# Computed mutation trials of an antibody Fv against a HypC/HybG/HupF family chaperone

The target is a HypC/HybG/HupF family hydrogenase formation chaperone from Patescibacteria group; the sequence shown may be one domain of it. The binder is an antibody Fv. Structures and binding effects alike are a model's presumably reasonable estimates, not measurements.

Target sequence: MCIGVPGKVILIKGDTAKIEQNGHSHWVNVSSLTEKVKKGDYLLTYQDVAINKVSAKQAKEVLKLHNK

Starting binder (VH and VL): VH: QVQLVQSGAEVKKPGSSVKVSCKASGGTFSNLIISWVRQAPGQGLEWMGRIIIVIDTTNYAQKFQGRVTITADESTSTAYMELSSLRSEDTAVYYCASRSTKPDHDPRGLPIWGQGTMVTVSS VL: DIQMTQSPSSLSASVGDRVTITCRASQGIDIAVAWYQQKPGKAPKLLIYDASTLHTGVPSRFSGSGSGTDFTFTISSLQPEDIATYYCQQYAGNPYTFGGGTKVEIK

Predicted complex (target, then binder):
């Protein structure tokens, strides 16, 4: 079960990233990830911590299913 | 108000290991990111690594990779730092420090510090 | 690793003086800098984070500025209780690193 929907990175500040989901935005910790995060990336999160980076294609498919 | 209380001072021989505890109270333990920072006598601060408790993920400074292990026990709200193969150069005060996983509401630096644990390594 | 070069290593100033400490990062870190005060025998205390945000309860005579690689910490009017060592720290990339420290004394 998906704990959260992918969020799009709109800003990066140190070891945190601001993500946007459904017109909402909030900061999450990205220091858990092995890859550097950049603006436009999509992240899966758990309790305000990033778990994975996902592709834009995968993110858009998940968002379509979640918004149905 | 998270508070961090560390275990007491230790005297160790070269080649041995030390495990310092850091007990958290006054908050939700799983929301903490706990870092370990050491300071040799008369020297500056040195970041060793951290644990993100909610996802049980650690990162270590390369200098300590292979010698340091940071763990957490949620049942006791206690984090641990174990440093192995001790040398005299490891003589220092070891601090645990925490921040929240909630950056919208909490500072991004290290707002909460334990009192420090002196570890002396001598023959 | 991102190195933080802090200067000066020590300074001596009179009560009421403006004190300025700098940190330079070895690569761009945007505003991911914190400043700490440490008095002898005590744990460090967070003063400023995100380069310029004053932590709760910290007196307004403390301030920070900068972005990118060059950062400044200022005490606008030095007080006797400000005798301490001050450290910058970056948290833009692992491992997090501290500057070498600046010991501040009253002359």
């Amino acid at each position: 079960m998906c704990i959260g929907v992918p969020g799009k990175v709109i800003l990066i500040k140190g070891d945190t990233a601001k993500i946007e989901q459904n017109g909402h935005s909030h900061w999450v910790n990205v220091s858990s990830l092995t890859e550097k995060v950049k603006k436009g990336d999509y992240l899966l999160t758990y309790q305000d911590v990033a778990i994975n980076k996902v592709s834009a294609k995968q993110a858009k498919e998940v968002l379509k299913l979640h918004n149905k | 108000q998270v508070q961090l209380v560390q275990s007491g001072a230790e005297v160790k021989k070269p080649g041995s290991s030390v495990k310092v505890s850091c007990k958290a109270s006054g908050g939700t333990f799983s929301n903490l990111i706990i870092s370990w920072v050491r300071q040799a006598p008369g020297q500056g601060l040195e970041w060793m690594g951290r644990i993100i408790i909610v996802i049980d993920t650690t990162n270590y400074a390369q200098k300590f990779q292979g010698r340091v292990t940071i763990t957490a026990d949620e049942s006791t709200s206690t984090a641990y730092m174990e440093l192995s193969s001790l040398r005299s150069e490891d003589t220092a005060v070891y601090y645990c420090a925490s921040r929240s996983t909630k950056p919208d509401h909490d500072p991004r630096g290290l707002p909460i510090w334990g009192q420090g644990t002196m570890v002396t390594v001598s023959s | 690793d991102i190195q933080m070069t802090q200067s000066p290593s020590s300074l001596s100033a009179s009560v009421g003086d403006r004190v300025t400490i700098t940190c330079r990062a070895s690569q761009g870190i945007d505003i991911a800098v914190a400043w700490y005060q440490q008095k002898p025998g005590k744990a460090p205390k967070l003063l400023i984070y995100d380069a310029s945000t004053l932590h709760t309860g910290v007196p307004s005579r403390f301030s920070g500025s900068g972005s990118g690689t060059d950062f400044t910490f200022t005490i606008s009017s030095l007080q006797p209780e400000d005798i301490a060592t001050y450290y910058c720290q970056q948290y833009a990339g692992n491992p997090y690193t501290f500057g070498g420290g600046t010991k501040v004394e009253i002359k």

Binder residues carry the prefix H: or L:, and residues without a prefix belong to the target. Numbering is sequential along each chain, not an antibody scheme. The site combined strand residues (I12, K13, T16, W27 to N29, Y46, V49 to I51) with loop residues (G14, D15, S31, S32, Q47, D48). In the starting model, CDR-H2 lay over S31, S32 and Y46 to V49, CDR-H3 reached from D15 and W27 to D48, and the light chain covered K13 to D15. Each trial was compared with the incumbent, the best design so far.

## 1. L:A51->E

This CDR-L2 mutation replaced a small alanine that had no steady contact with the target.

Outcome of L:A51->E: predicted to leave the complex with the target about unchanged, so the incumbent stayed. E51 found no steady partner either, and L:Y96 lost its packing on D15. A side chain without a partner probably contributes little.

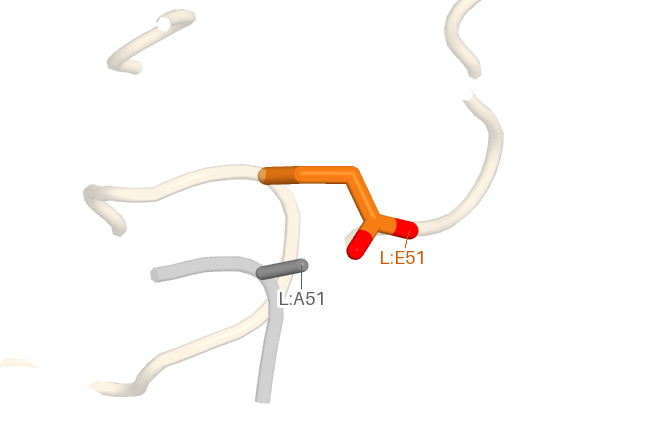
Close-up of L:A51->E, with the old side chain in gray and the new one in orange; no target residue (blue) is close enough to be drawn. Dashes in these pictures mark polar contacts in a single prediction; a bond that most other predictions lack is treated as absent in the text.

## 2. H:R99->H + H:R108->D

Both mutations were in CDR-H3. H:R99 formed a salt bridge with D15. H:R108 packed on K13 and T16 and hydrogen-bonded to T16, though its positive charge sat close to that of K13.

For the double variant, the predicted strength of binding shrank greatly, and the incumbent stayed. Neither new side chain was placed reliably. Loss of the arginine paired with D15 is a likely contributor, but the two mutations were not separated.

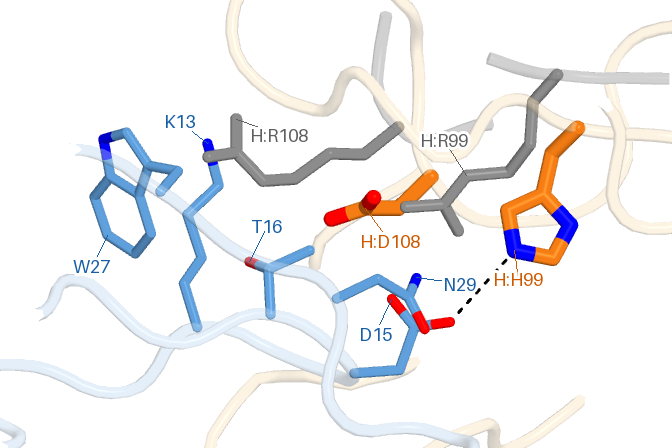
Close-up of H:R99->H and H:R108->D, with K13, D15, T16, W27 and N29 drawn.

## 3. H:R50->Q + H:I52->S

Both mutations were in CDR-H2. H:R50 hydrogen-bonded to the backbone of S31, and H:I52 packed on S32 and V49.

The paired change seemed to do almost nothing in the prediction; the incumbent stayed. Q50 still hydrogen-bonded to S31, while S52 kept only marginal contact with S32 and V49. Elsewhere, H:I33 packed on N29, H:I55 on Y46, and H:N59 hydrogen-bonded to the backbone of S32. These gains may have offset the lost greasy contact.

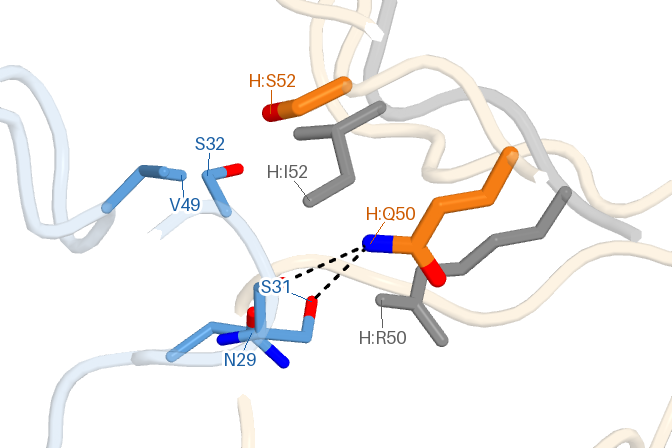
Close-up of H:R50->Q and H:I52->S, with N29, S31, S32 and V49 drawn.

## 4. H:D104->P + L:D50->N

H:D104, in CDR-H3, packed on W27. L:D50, in CDR-L2, packed on K13 and formed a salt bridge with it.

The predicted affinity conferred by the pair trailed that of the incumbent, which stayed. Neither replacement had a dependable position in the model. Asparagine carries no charge and cannot keep the salt bridge with K13, which may explain part of the loss; the proline's share is unknown.

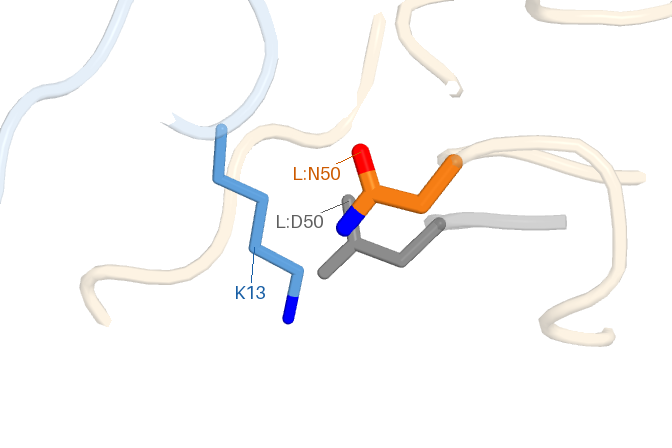
Close-up of L:D50->N, with K13 drawn.

## 5. H:P103->L

In CDR-H3, H:P103 packed on T16, W27 and V28.

Outcome of H:P103->L: predicted to leave the complex about as stable as before; the incumbent stayed. L103 packed on the same three residues, but H:D104 lost W27 and H:R108 lost its packing on K13. One greasy side chain probably stood in for another, with little net effect.

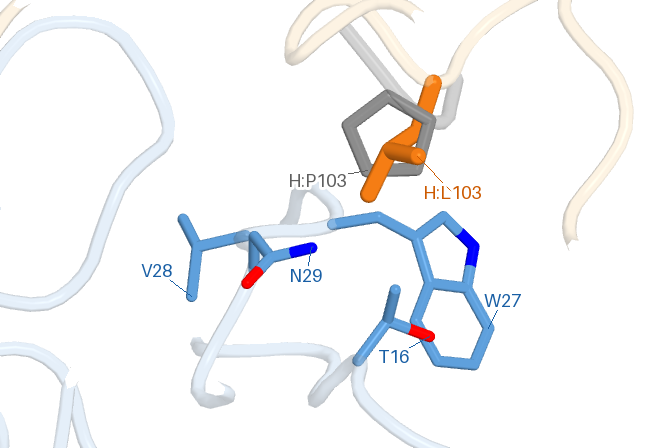
Close-up of H:P103->L, with T16, W27, V28 and N29 drawn.

## 6. H:R108->S

This mutation removed the CDR-H3 arginine that touched K13 and T16.

For the H:R108->S variant, the predicted strength of binding held about level, and the incumbent stayed. S108 only grazed D15, L:Y96 no longer packed on D15, and H:I55 gained Y46. Relief from the like charge near K13 may have balanced the lost contacts.

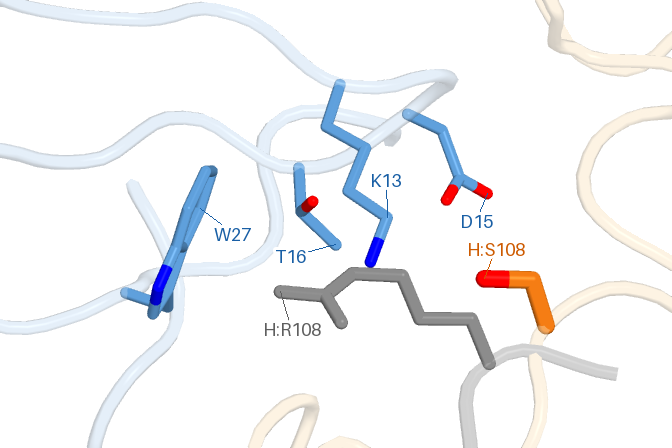
Close-up of H:R108->S, with K13, D15, T16 and W27 drawn.

## 7. H:K102->S + L:Y96->G

H:K102, in CDR-H3, packed on D48 and formed a salt bridge with it. L:Y96, in CDR-L3, packed on D15 and hydrogen-bonded to it.

The paired change seemed to do little in the prediction, and the incumbent stayed. Neither new residue held a steady contact, and CDR-H2 lost packing on Q47 and V49. In exchange, the backbone of H:T101 hydrogen-bonded to N29, H:P103 packed on D48, and H:R108 formed a salt bridge with D15. That new charge pair may have helped compensate.

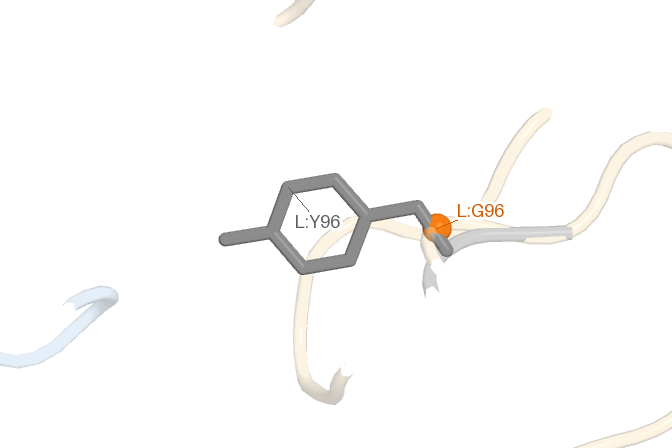
Close-up of L:Y96->G, with the old binder laid onto the new pose; no target residue is close enough to be drawn.

## 8. H:R108->G

The same CDR-H3 arginine, with its contacts to K13 and T16, was replaced by a residue with no side chain.

The predicted affinity conferred by H:R108->G roughly equaled that of the incumbent, which stayed. G108 had no steady contact, and packing was also lost between H:P103 and V28, H:D104 and W27, and L:I31 and K13. As with serine, removing a like charge near K13 may have offset the losses.

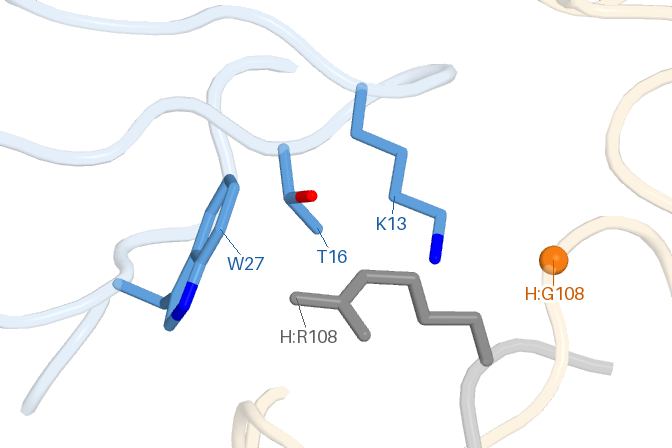
Close-up of H:R108->G, with K13, T16 and W27 drawn.

## 9. H:T57->L + H:R108->Y

H:T57, in CDR-H2, only grazed S32. H:R108 again supplied the contacts to K13 and T16.

Outcome of the pair: predicted to destabilize the complex with the target; the incumbent stayed. L57 packed on S32, and Y108 kept both the packing and the hydrogen bond of the arginine. Only the packing of H:P103 on V28 disappeared. The contacts do not account for the size of the drop.

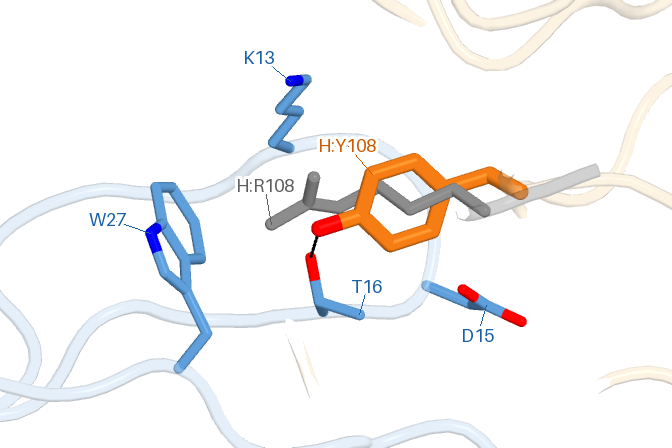
Close-up of H:R108->Y, with K13, D15, T16 and W27 drawn.

## 10. H:I52->E + L:Y91->K

H:I52, in CDR-H2, packed on S32 and V49. L:Y91, in CDR-L3, packed on G14 and shared a backbone-to-backbone hydrogen bond with D15.

For the double variant, the predicted strength of binding shrank, and the incumbent stayed. Neither new side chain was placed with confidence. A charged glutamate is a poor match for greasy V49, a plausible but unisolated cause.

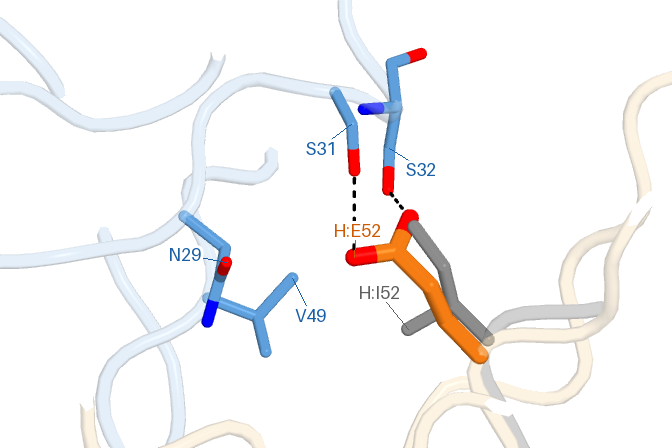
Close-up of H:I52->E, with N29, S31, S32 and V49 drawn.

## 11. H:T101->I + L:Y91->S

H:T101, in CDR-H3, packed on V49. L:Y91 made the G14 and D15 contacts just described.

The paired change seemed to hurt, according to the prediction, and the incumbent stayed. I101 packed on D48 as well as V49. S91 kept the backbone bond with D15 but lost G14, and H:V54 lost Q47. The reduced packing may matter, but the pair does not show which mutation was responsible.

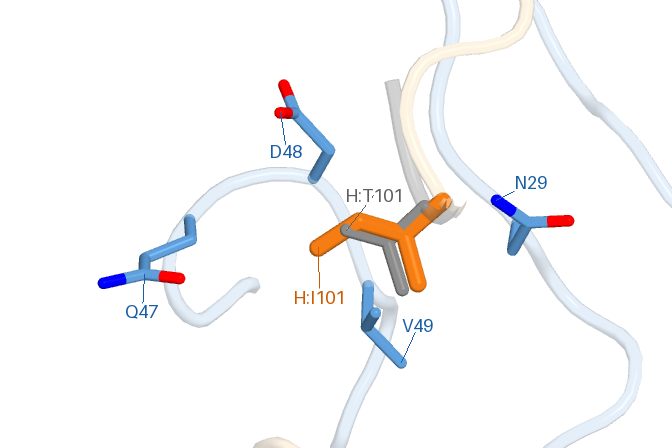
Close-up of H:T101->I, with N29, Q47, D48 and V49 drawn.

## 12. H:V54->I

In CDR-H2, H:V54 packed on Y46, Q47 and V49.

The predicted affinity conferred by H:V54->I was about equal to that of the incumbent, which stayed. I54 packed on the same three residues. Both side chains are greasy, and the slightly larger one apparently found nothing new to touch.

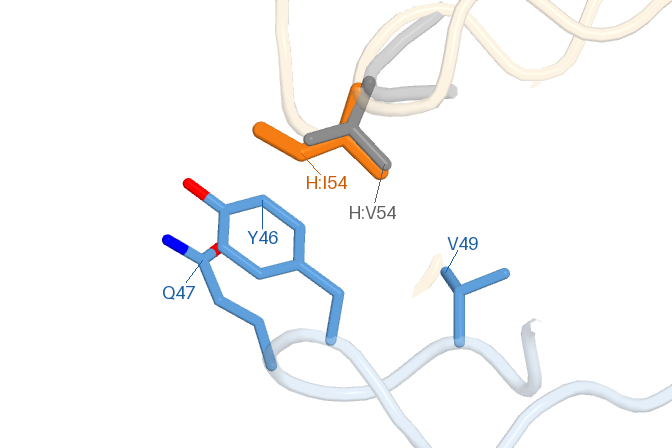
Close-up of H:V54->I, with Y46, Q47 and V49 drawn.

## 13. H:R50->K + L:A92->S

H:R50, in CDR-H2, hydrogen-bonded to the backbone of S31. L:A92, in CDR-L3, only grazed G14.

Outcome of the pair: predicted to stabilize the complex with the target. The double variant became the incumbent. K50 kept the bond to the S31 backbone and also packed on S31, while S92 hydrogen-bonded to K36; H:P103 lost V28. The added polar contact from serine may have helped, but credit cannot be divided.

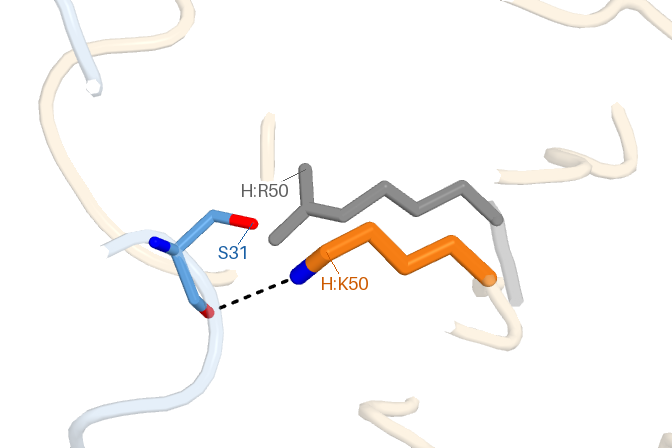
Close-up of H:R50->K, with S31 drawn.

## 14. L:Y91->S

Made on the new incumbent, this CDR-L3 mutation replaced a tyrosine that packed on G14.

For the L:Y91->S variant, the predicted strength of binding grew, and it became the incumbent. S91 formed a backbone-to-backbone hydrogen bond with D15, and H:P103 regained V28, though L:A32 lost G14. The backbone bond does not need a bulky side chain, so a small residue may suffice here. The loss in trial 11 therefore cannot simply be blamed on serine.

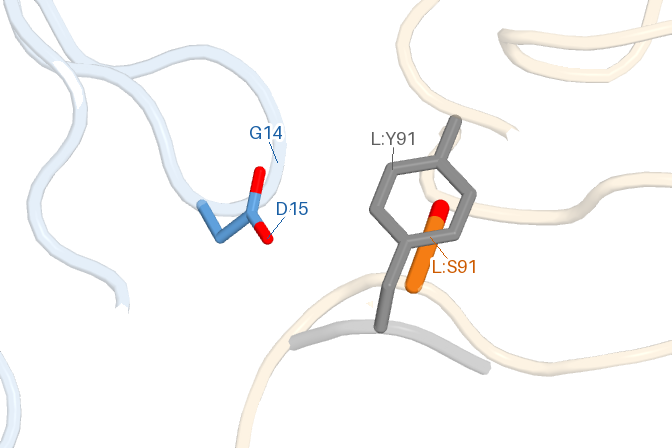
Close-up of L:Y91->S, with G14 and D15 drawn.

## 15. H:P103->L + L:A51->E

Both mutations had been tried singly on the starting design. H:P103 packed on T16, W27 and V28; L:A51 had no steady contact.

The paired change seemed to help, according to the prediction, and the variant became the incumbent. L103 kept the same three contacts, while E51 now formed a salt bridge with K13. H:K102 gained a hydrogen bond to Q47 and H:R108 packed on W27, although H:D104 lost W27. The new charge pair is a likely contributor, but the shares of the two mutations remain unresolved.

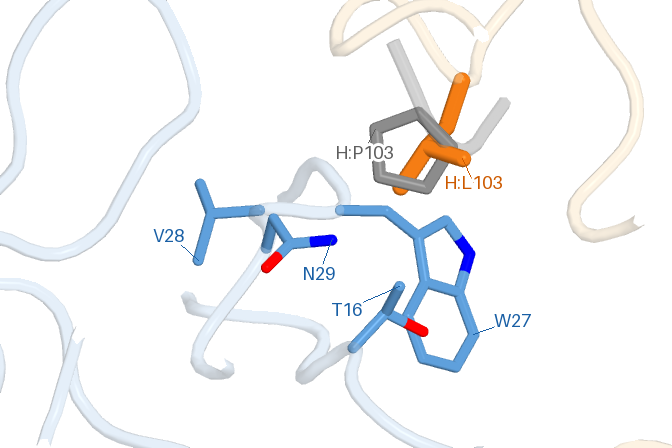
Close-up of H:P103->L, with T16, W27, V28 and N29 drawn.

## Final design

The variant from trial 15 was the overall best, predicted to bind far better than the start. It carried H:R50->K, H:P103->L, L:A51->E, L:Y91->S and L:A92->S.

Final binder (VH and VL): VH: QVQLVQSGAEVKKPGSSVKVSCKASGGTFSNLIISWVRQAPGQGLEWMGKIIIVIDTTNYAQKFQGRVTITADESTSTAYMELSSLRSEDTAVYYCASRSTKLDHDPRGLPIWGQGTMVTVSS VL: DIQMTQSPSSLSASVGDRVTITCRASQGIDIAVAWYQQKPGKAPKLLIYDESTLHTGVPSRFSGSGSGTDFTFTISSLQPEDIATYYCQQSSGNPYTFGGGTKVEIK

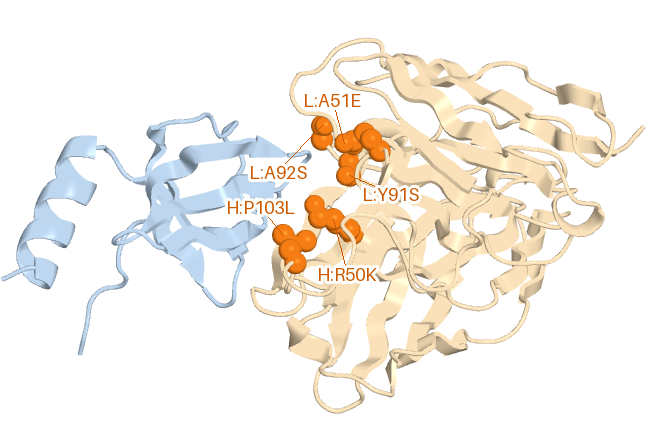
The whole final complex, with the target in pale blue, the binder in pale orange, and the side chains that differ from the start as orange spheres.

## What this target wants from a binder

The predictions favor charge matching at the K13 to D15 edge: acids at L:50 and L:51 facing K13, and an arginine at H:99 facing D15. Support for each is tentative, because the informative changes came in pairs, and E51 alone did nothing on the starting design.

Around V49 and W27, they favor greasy side chains at H:52, H:54, H:55 and H:103. Valine and isoleucine were interchangeable at H:54, as were proline and leucine at H:103 when tested alone. Glutamate at H:52 is best avoided, though it was tried only alongside another mutation.

At H:50, a lysine reaching S31 looks suitable, and a small serine at L:91 leaves the backbone bond to D15 available. H:108 tolerated serine and glycine, so its arginine seems dispensable; aspartate and tyrosine there appeared only in losing pairs and deserve caution.